The target is Protein P-30, a ribonuclease from the frog Lithobates pipiens. Its site spans helices and loops near the N terminus, mixing polar and charged side chains with a few hydrophobic ones.

Target sequence: QDWLTFQKKHITNTRDVDCDNIMSTNLFHCKDKNTFIYSRPEPVKAICKGIIASKNVLTTSEFYLSDCNVTSRPCKYKLKKSTNKFCVTCENQAPVHFVGVGSC

The starting design is a helical minibinder of 88 residues: GEVEKIAEEIADKLAERVLKEFLKEDPKLKKKLSKKSSNYQIFLKQILFIEVYEELEKEAKKRGIKDPDKFIDLTIDKMVEKAKKYLQ

Binder helix 3 supplies most of the interface. On its flanks, the region around helix 2 meets target T25 and N26, and helix 4 meets target R40. All structures and binding effects described here are computed by a predictive model, and none is measured in the laboratory.

In round 1, K45G/F49P is predicted to bind far more weakly than the starting design. Binder F49 originally rests against target I11, T12 and N13, while binder K45 grazes N13. The variant cannot be placed reliably, possibly because proline and glycine destabilize helix 3.

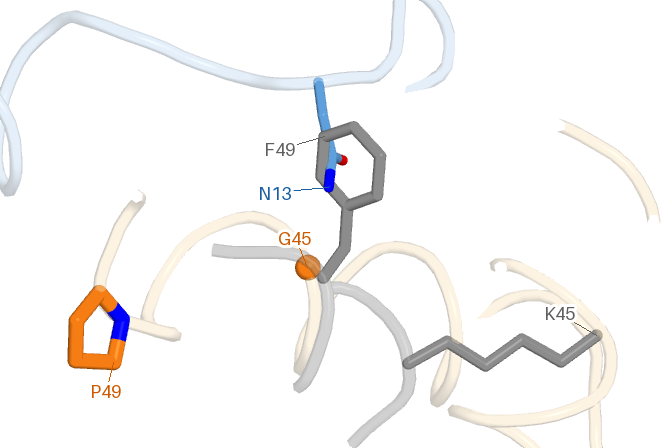
F49P and K45G near target N13, with the old binder laid onto the new pose, old side chains in gray, new ones in orange and target residues in blue. These views use one predicted model apiece and draw its polar contacts as dashes; the text counts only contacts that most of the models share.

In round 2, Q41K/F49Y/D69N is also predicted to bind more weakly than the start. Binder Y49 leaves target I11 and hydrogen-bonds to R40 and the S39 backbone, while binder N69 replaces a salt bridge to R40 with hydrogen bonds. Binder position 41 makes no lasting contact either way.

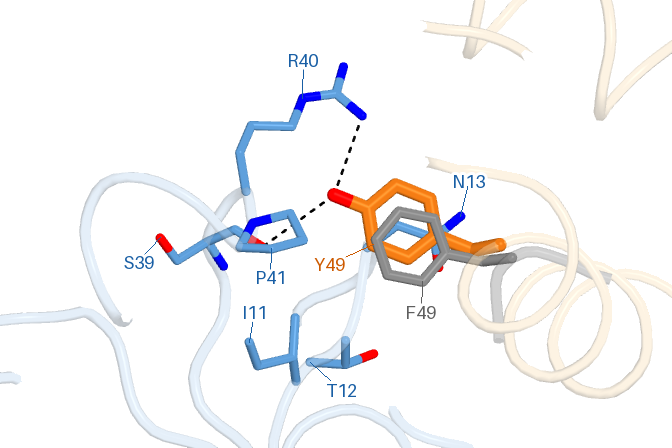
F49Y beside target I11, T12, N13, S39 and R40.

Round 3 brings D26N/D69N, which is predicted to bind slightly more tightly and becomes the best design so far. Binder N26, in a loop, keeps the hydrogen bond to the backbone of target N26, and binder N69 stays against target R40 without the salt bridge. Binder F22 gains contact with target T25 as binder F43 loses it, and binder K28 loses its hydrogen bonds. Neither negative charge appears essential.

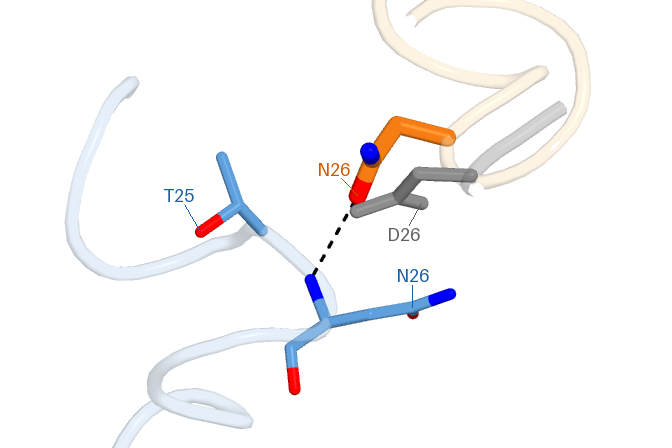
Binder D26N beside target T25 and N26.

In round 4, adding K45R/F49Y/E51N gives a design predicted to bind more weakly. Binder R45 engages target N13 more closely, but binder Y49 no longer lies against target I11 and T12. That loss may outweigh the gain, since binder position 51 only skims target K8 before and after.

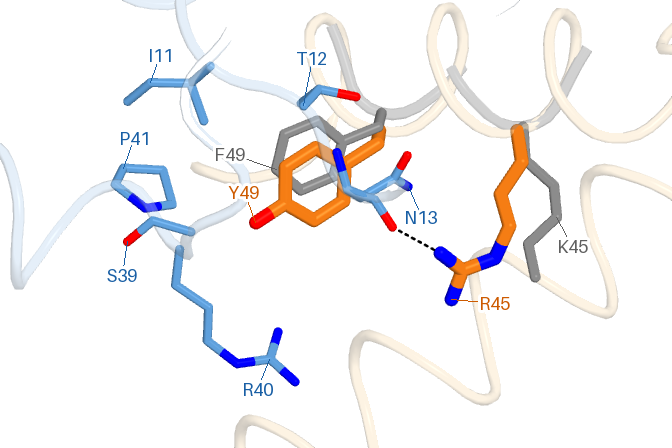
F49Y and K45R with target I11, T12 and N13.

Round 5 tests F49Y/E51N without the arginine, and this too is predicted to bind more weakly than the best design so far. Binder Y49 again keeps only target N13, and binder N51 remains peripheral, so the setback does not require K45R.

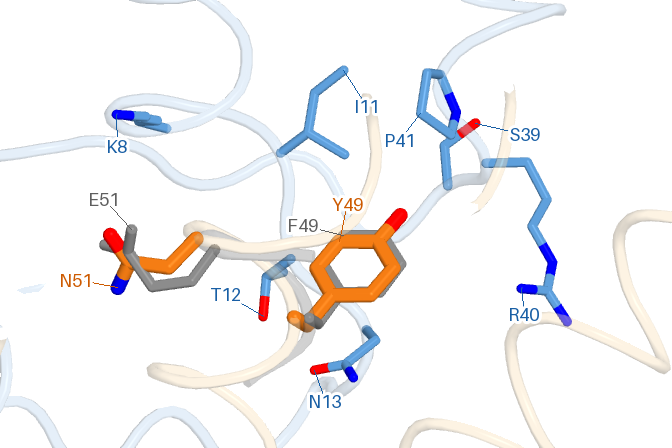
F49Y and E51N with target K8, I11, T12 and N13.

The round 6 variant, L29Y/F49Y/R63Y, is predicted to bind much more weakly. Beforehand, binder L29 brushes target N21, S24 and T25, and binder R63 has no stable contact. Afterward there is no dependable binding arrangement, so contacts cannot show which substitution is responsible.

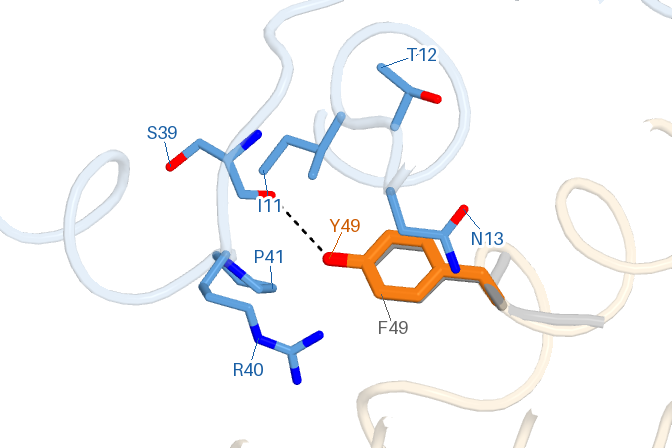
F49Y with target I11 to N13 and S39 to P41.

In round 7, L29M/N39G/K45G leaves predicted binding about the same and is not kept. Binder M29 settles against target S24 and T25, binder G45 loses a backbone hydrogen bond to target N13, and binder position 39 stays marginal to target D18. Gains and losses may cancel.

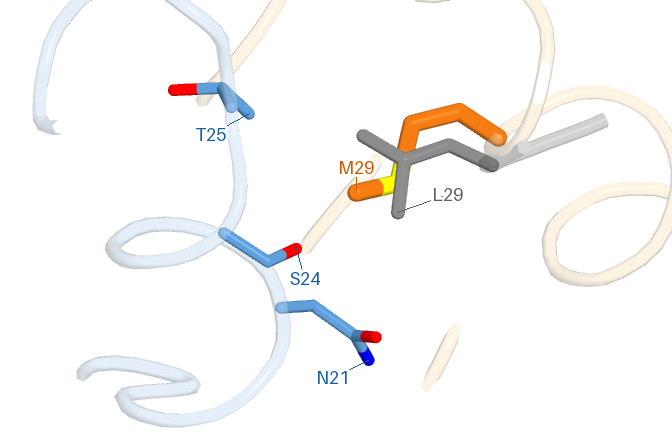
L29M beside target N21, S24 and T25.

With L14V/F49Y in round 8, the design is predicted to bind far more weakly. Binder Y49 trades target I11 and T12 for R40, to which it hydrogen-bonds. Binder position 14, in helix 1, makes no persistent target contact, so any harm from valine may come through the binder's own fold.

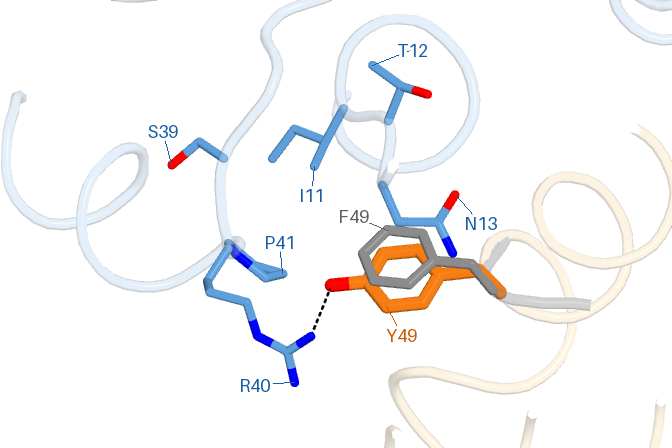
F49Y among target I11, T12, N13 and R40.

In round 9, E25N/F49Y is predicted to bind more weakly. Binder position 25 reaches target N26 through its backbone, a bond that survives the substitution. Binder Y49 gains a hydrogen bond to the backbone of target S39 but loses I11, perhaps an unfavorable trade here.

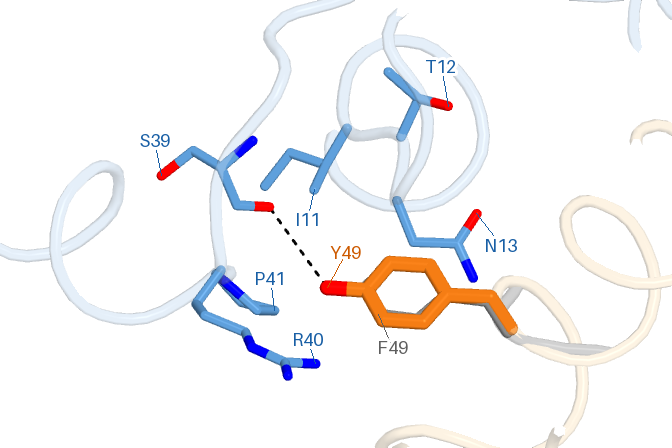
F49Y next to target I11, T12, N13 and S39.

Round 10 introduces F43Y/I50Q/N69D, which is predicted to bind much more weakly. Binder F43 had lain against target D18, N21 and I22, and binder I50 against target K8, but the variant has no trustworthy placement. Because D69 is tolerated in the starting design, added polarity at positions 43 and 50 is the likelier cause.

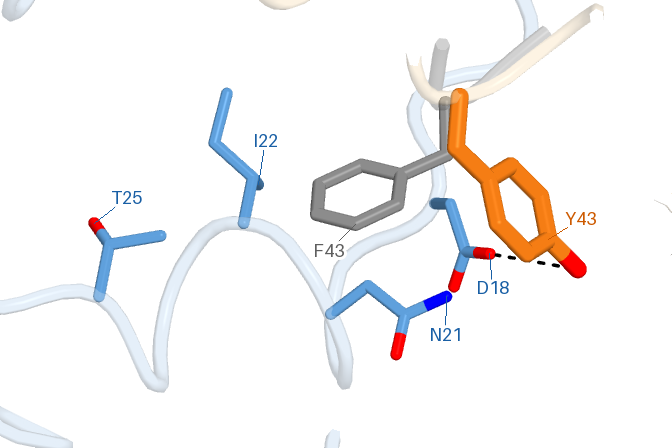
F43Y with target D18, N21, I22 and T25.

Round 11 applies K45G/F49P to the round 3 design, and the result is predicted to bind far more weakly. The former contacts with target I11, T12 and N13 give way to an uncertain arrangement. As G45 is tolerated in round 7, suspicion falls on proline, which both removes the aromatic ring and interrupts helical hydrogen bonding.

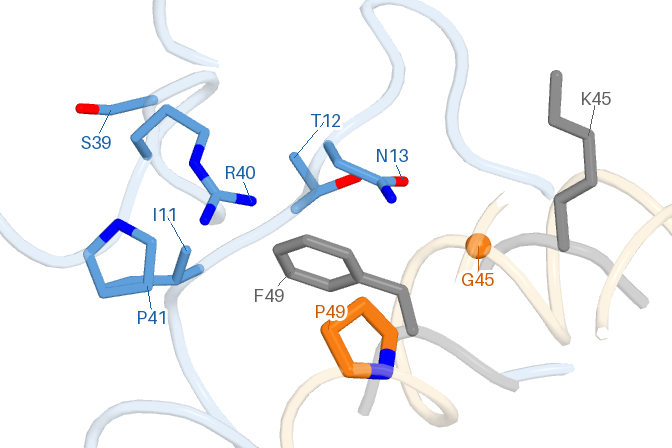
F49P and K45G with target I11 to N13 and S39 to P41.

In round 12, K32F/F49Y is predicted to bind much more weakly. Binder F32, in helix 2, leans on target N21, which the lysine scarcely reached, and binder Y49 retains target I11, T12 and N13. The contacts do not explain this result, and they show that losing I11 cannot account for every setback involving tyrosine.

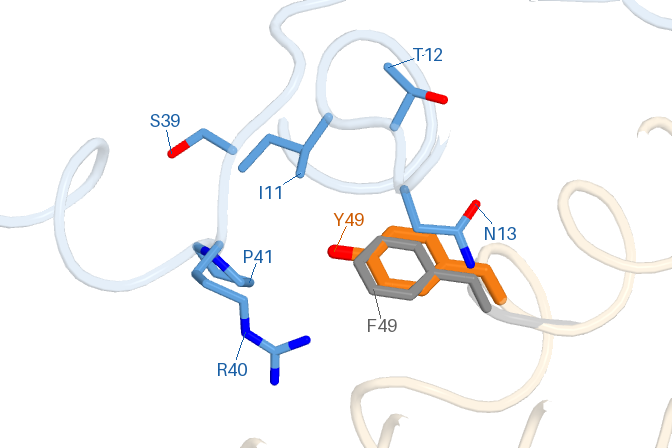
F49Y alongside target I11, T12 and N13.

In round 13, L29Q/F49Y/I50V is predicted to bind more tightly and becomes the best design so far. Binder Q29 hydrogen-bonds to target S24 and rests on T25, a plausible match between an amide and a hydroxyl-rich patch. Binder K32 also gains a hydrogen bond to S24. Binder Y49 gives up target I11, but the smaller V50 beside it now touches target Q7 and I11 as well as K8. Given the earlier tyrosine variants, the gain probably depends on Q29, V50 or both, although neither is tested alone.

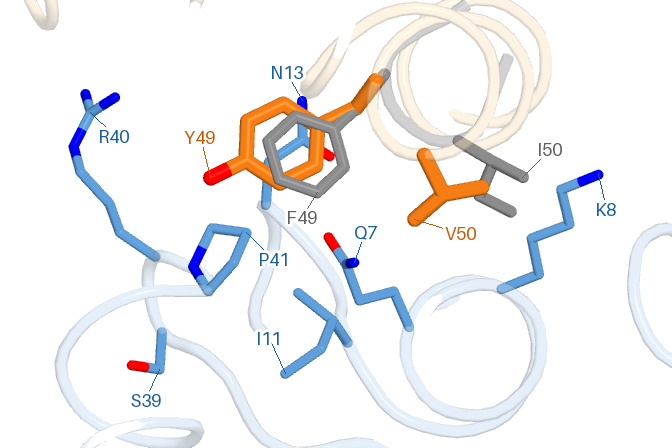
F49Y and I50V with target Q7, K8, I11 and N13.

Round 14 adds K45L/N69E, which is predicted to bind about as tightly and is not carried forward. Binder E69 forms a salt bridge with target R40 in place of a hydrogen bond, but it also sits near target E42, whose like charge may offset the benefit. Binder position 45 only grazes target N13 with either side chain.

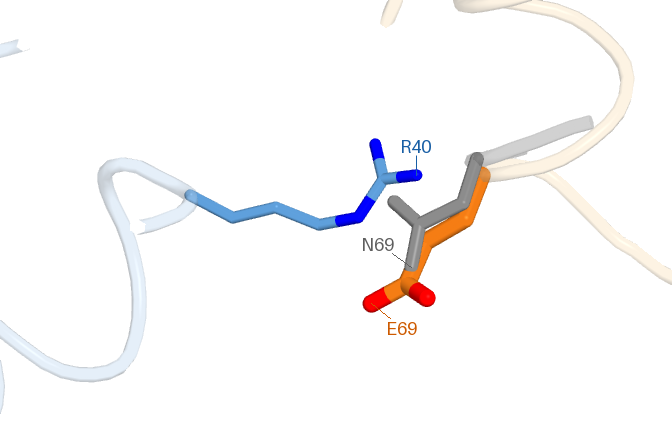
N69E beside target R40.

In round 15, K45R/E51N is predicted to bind more tightly, and both substitutions are kept. Binder N51 replaces a salt bridge to target K8 with a hydrogen bond, while binder R45 remains at the fringe of target N13. Binder Q46 gains hydrogen bonds to target T12 and the I11 backbone as binder Y49 leaves T12, which may explain the improvement. The same pair accompanies a setback in round 4, so its value seems to depend on the presence of Q29, V50 or both.

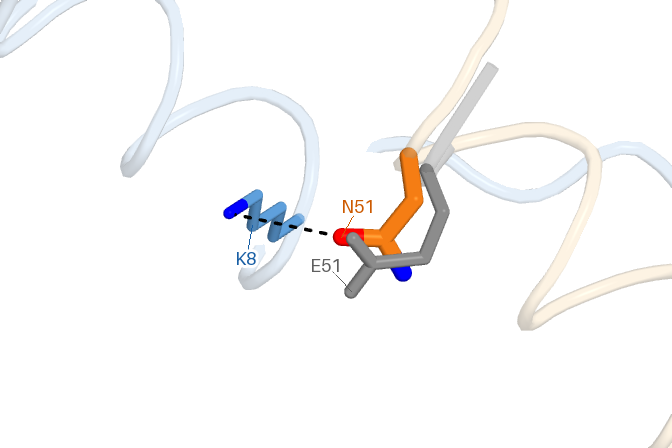
E51N beside target K8.

In round 16, I42E/V50L is predicted to bind far more weakly. Binder E42 gains a hydrogen bond to target T14, which isoleucine hardly touched, but binder L50 keeps only target K8 and loses Q7. Binder Q29, K32 and Q46 also lose contacts. The longer leucine may shift helix 3, or the glutamate may be unfavorable near target D16.

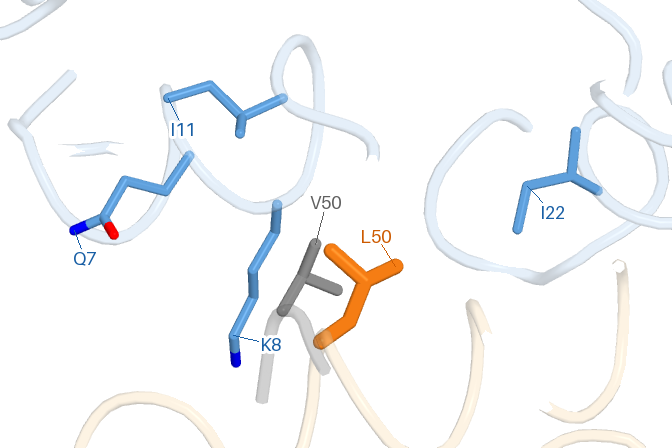
V50L with target Q7, K8, I11 and I22.

The best design overall comes from round 15. It carries D26N/L29Q/K45R/F49Y/I50V/E51N/D69N, has a confidently modelled interface, and is predicted to bind far more tightly than the start.

Final sequence: GEVEKIAEEIADKLAERVLKEFLKENPKQKKKLSKKSSNYQIFLRQILYVNVYEELEKEAKKRGIKDPNKFIDLTIDKMVEKAKKYLQ

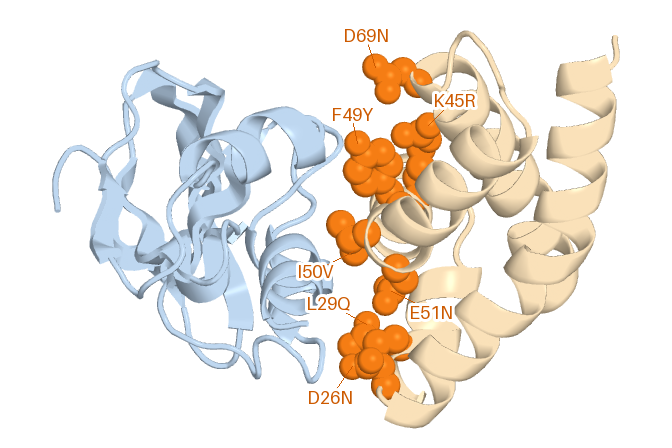
The whole final complex, with the target in pale blue, the binder in pale orange and side chains that differ from the start as orange spheres.

For this target, the predictions favor an intact helix 3 that combines packing with hydrogen bonds. Its aromatic residues are F43 against target D18, N21, I22 and T25, Y49 against target N13, and Y53 against target R40, P41 and E42. A compact V50 fits against target Q7 and K8. Among its polar residues, Q46 bonds to the target's I11 to N13 loop, N51 to target K8, and E54 to target W3 and Q7.

On one flank, the favored binder residues are the amides N26 and Q29, together with K32, along target S24 to N26. On the other, binder N69 and the acidic D73 hold target R40, where a further salt bridge brings no evident benefit. The predictions argue against proline at binder position 49 and, less certainly, against added polarity at 43 and 50, aromatic rings at 29 and 32, and the pairs L14V/F49Y and I42E/V50L. Each of these cautions rests on substitutions made in combination.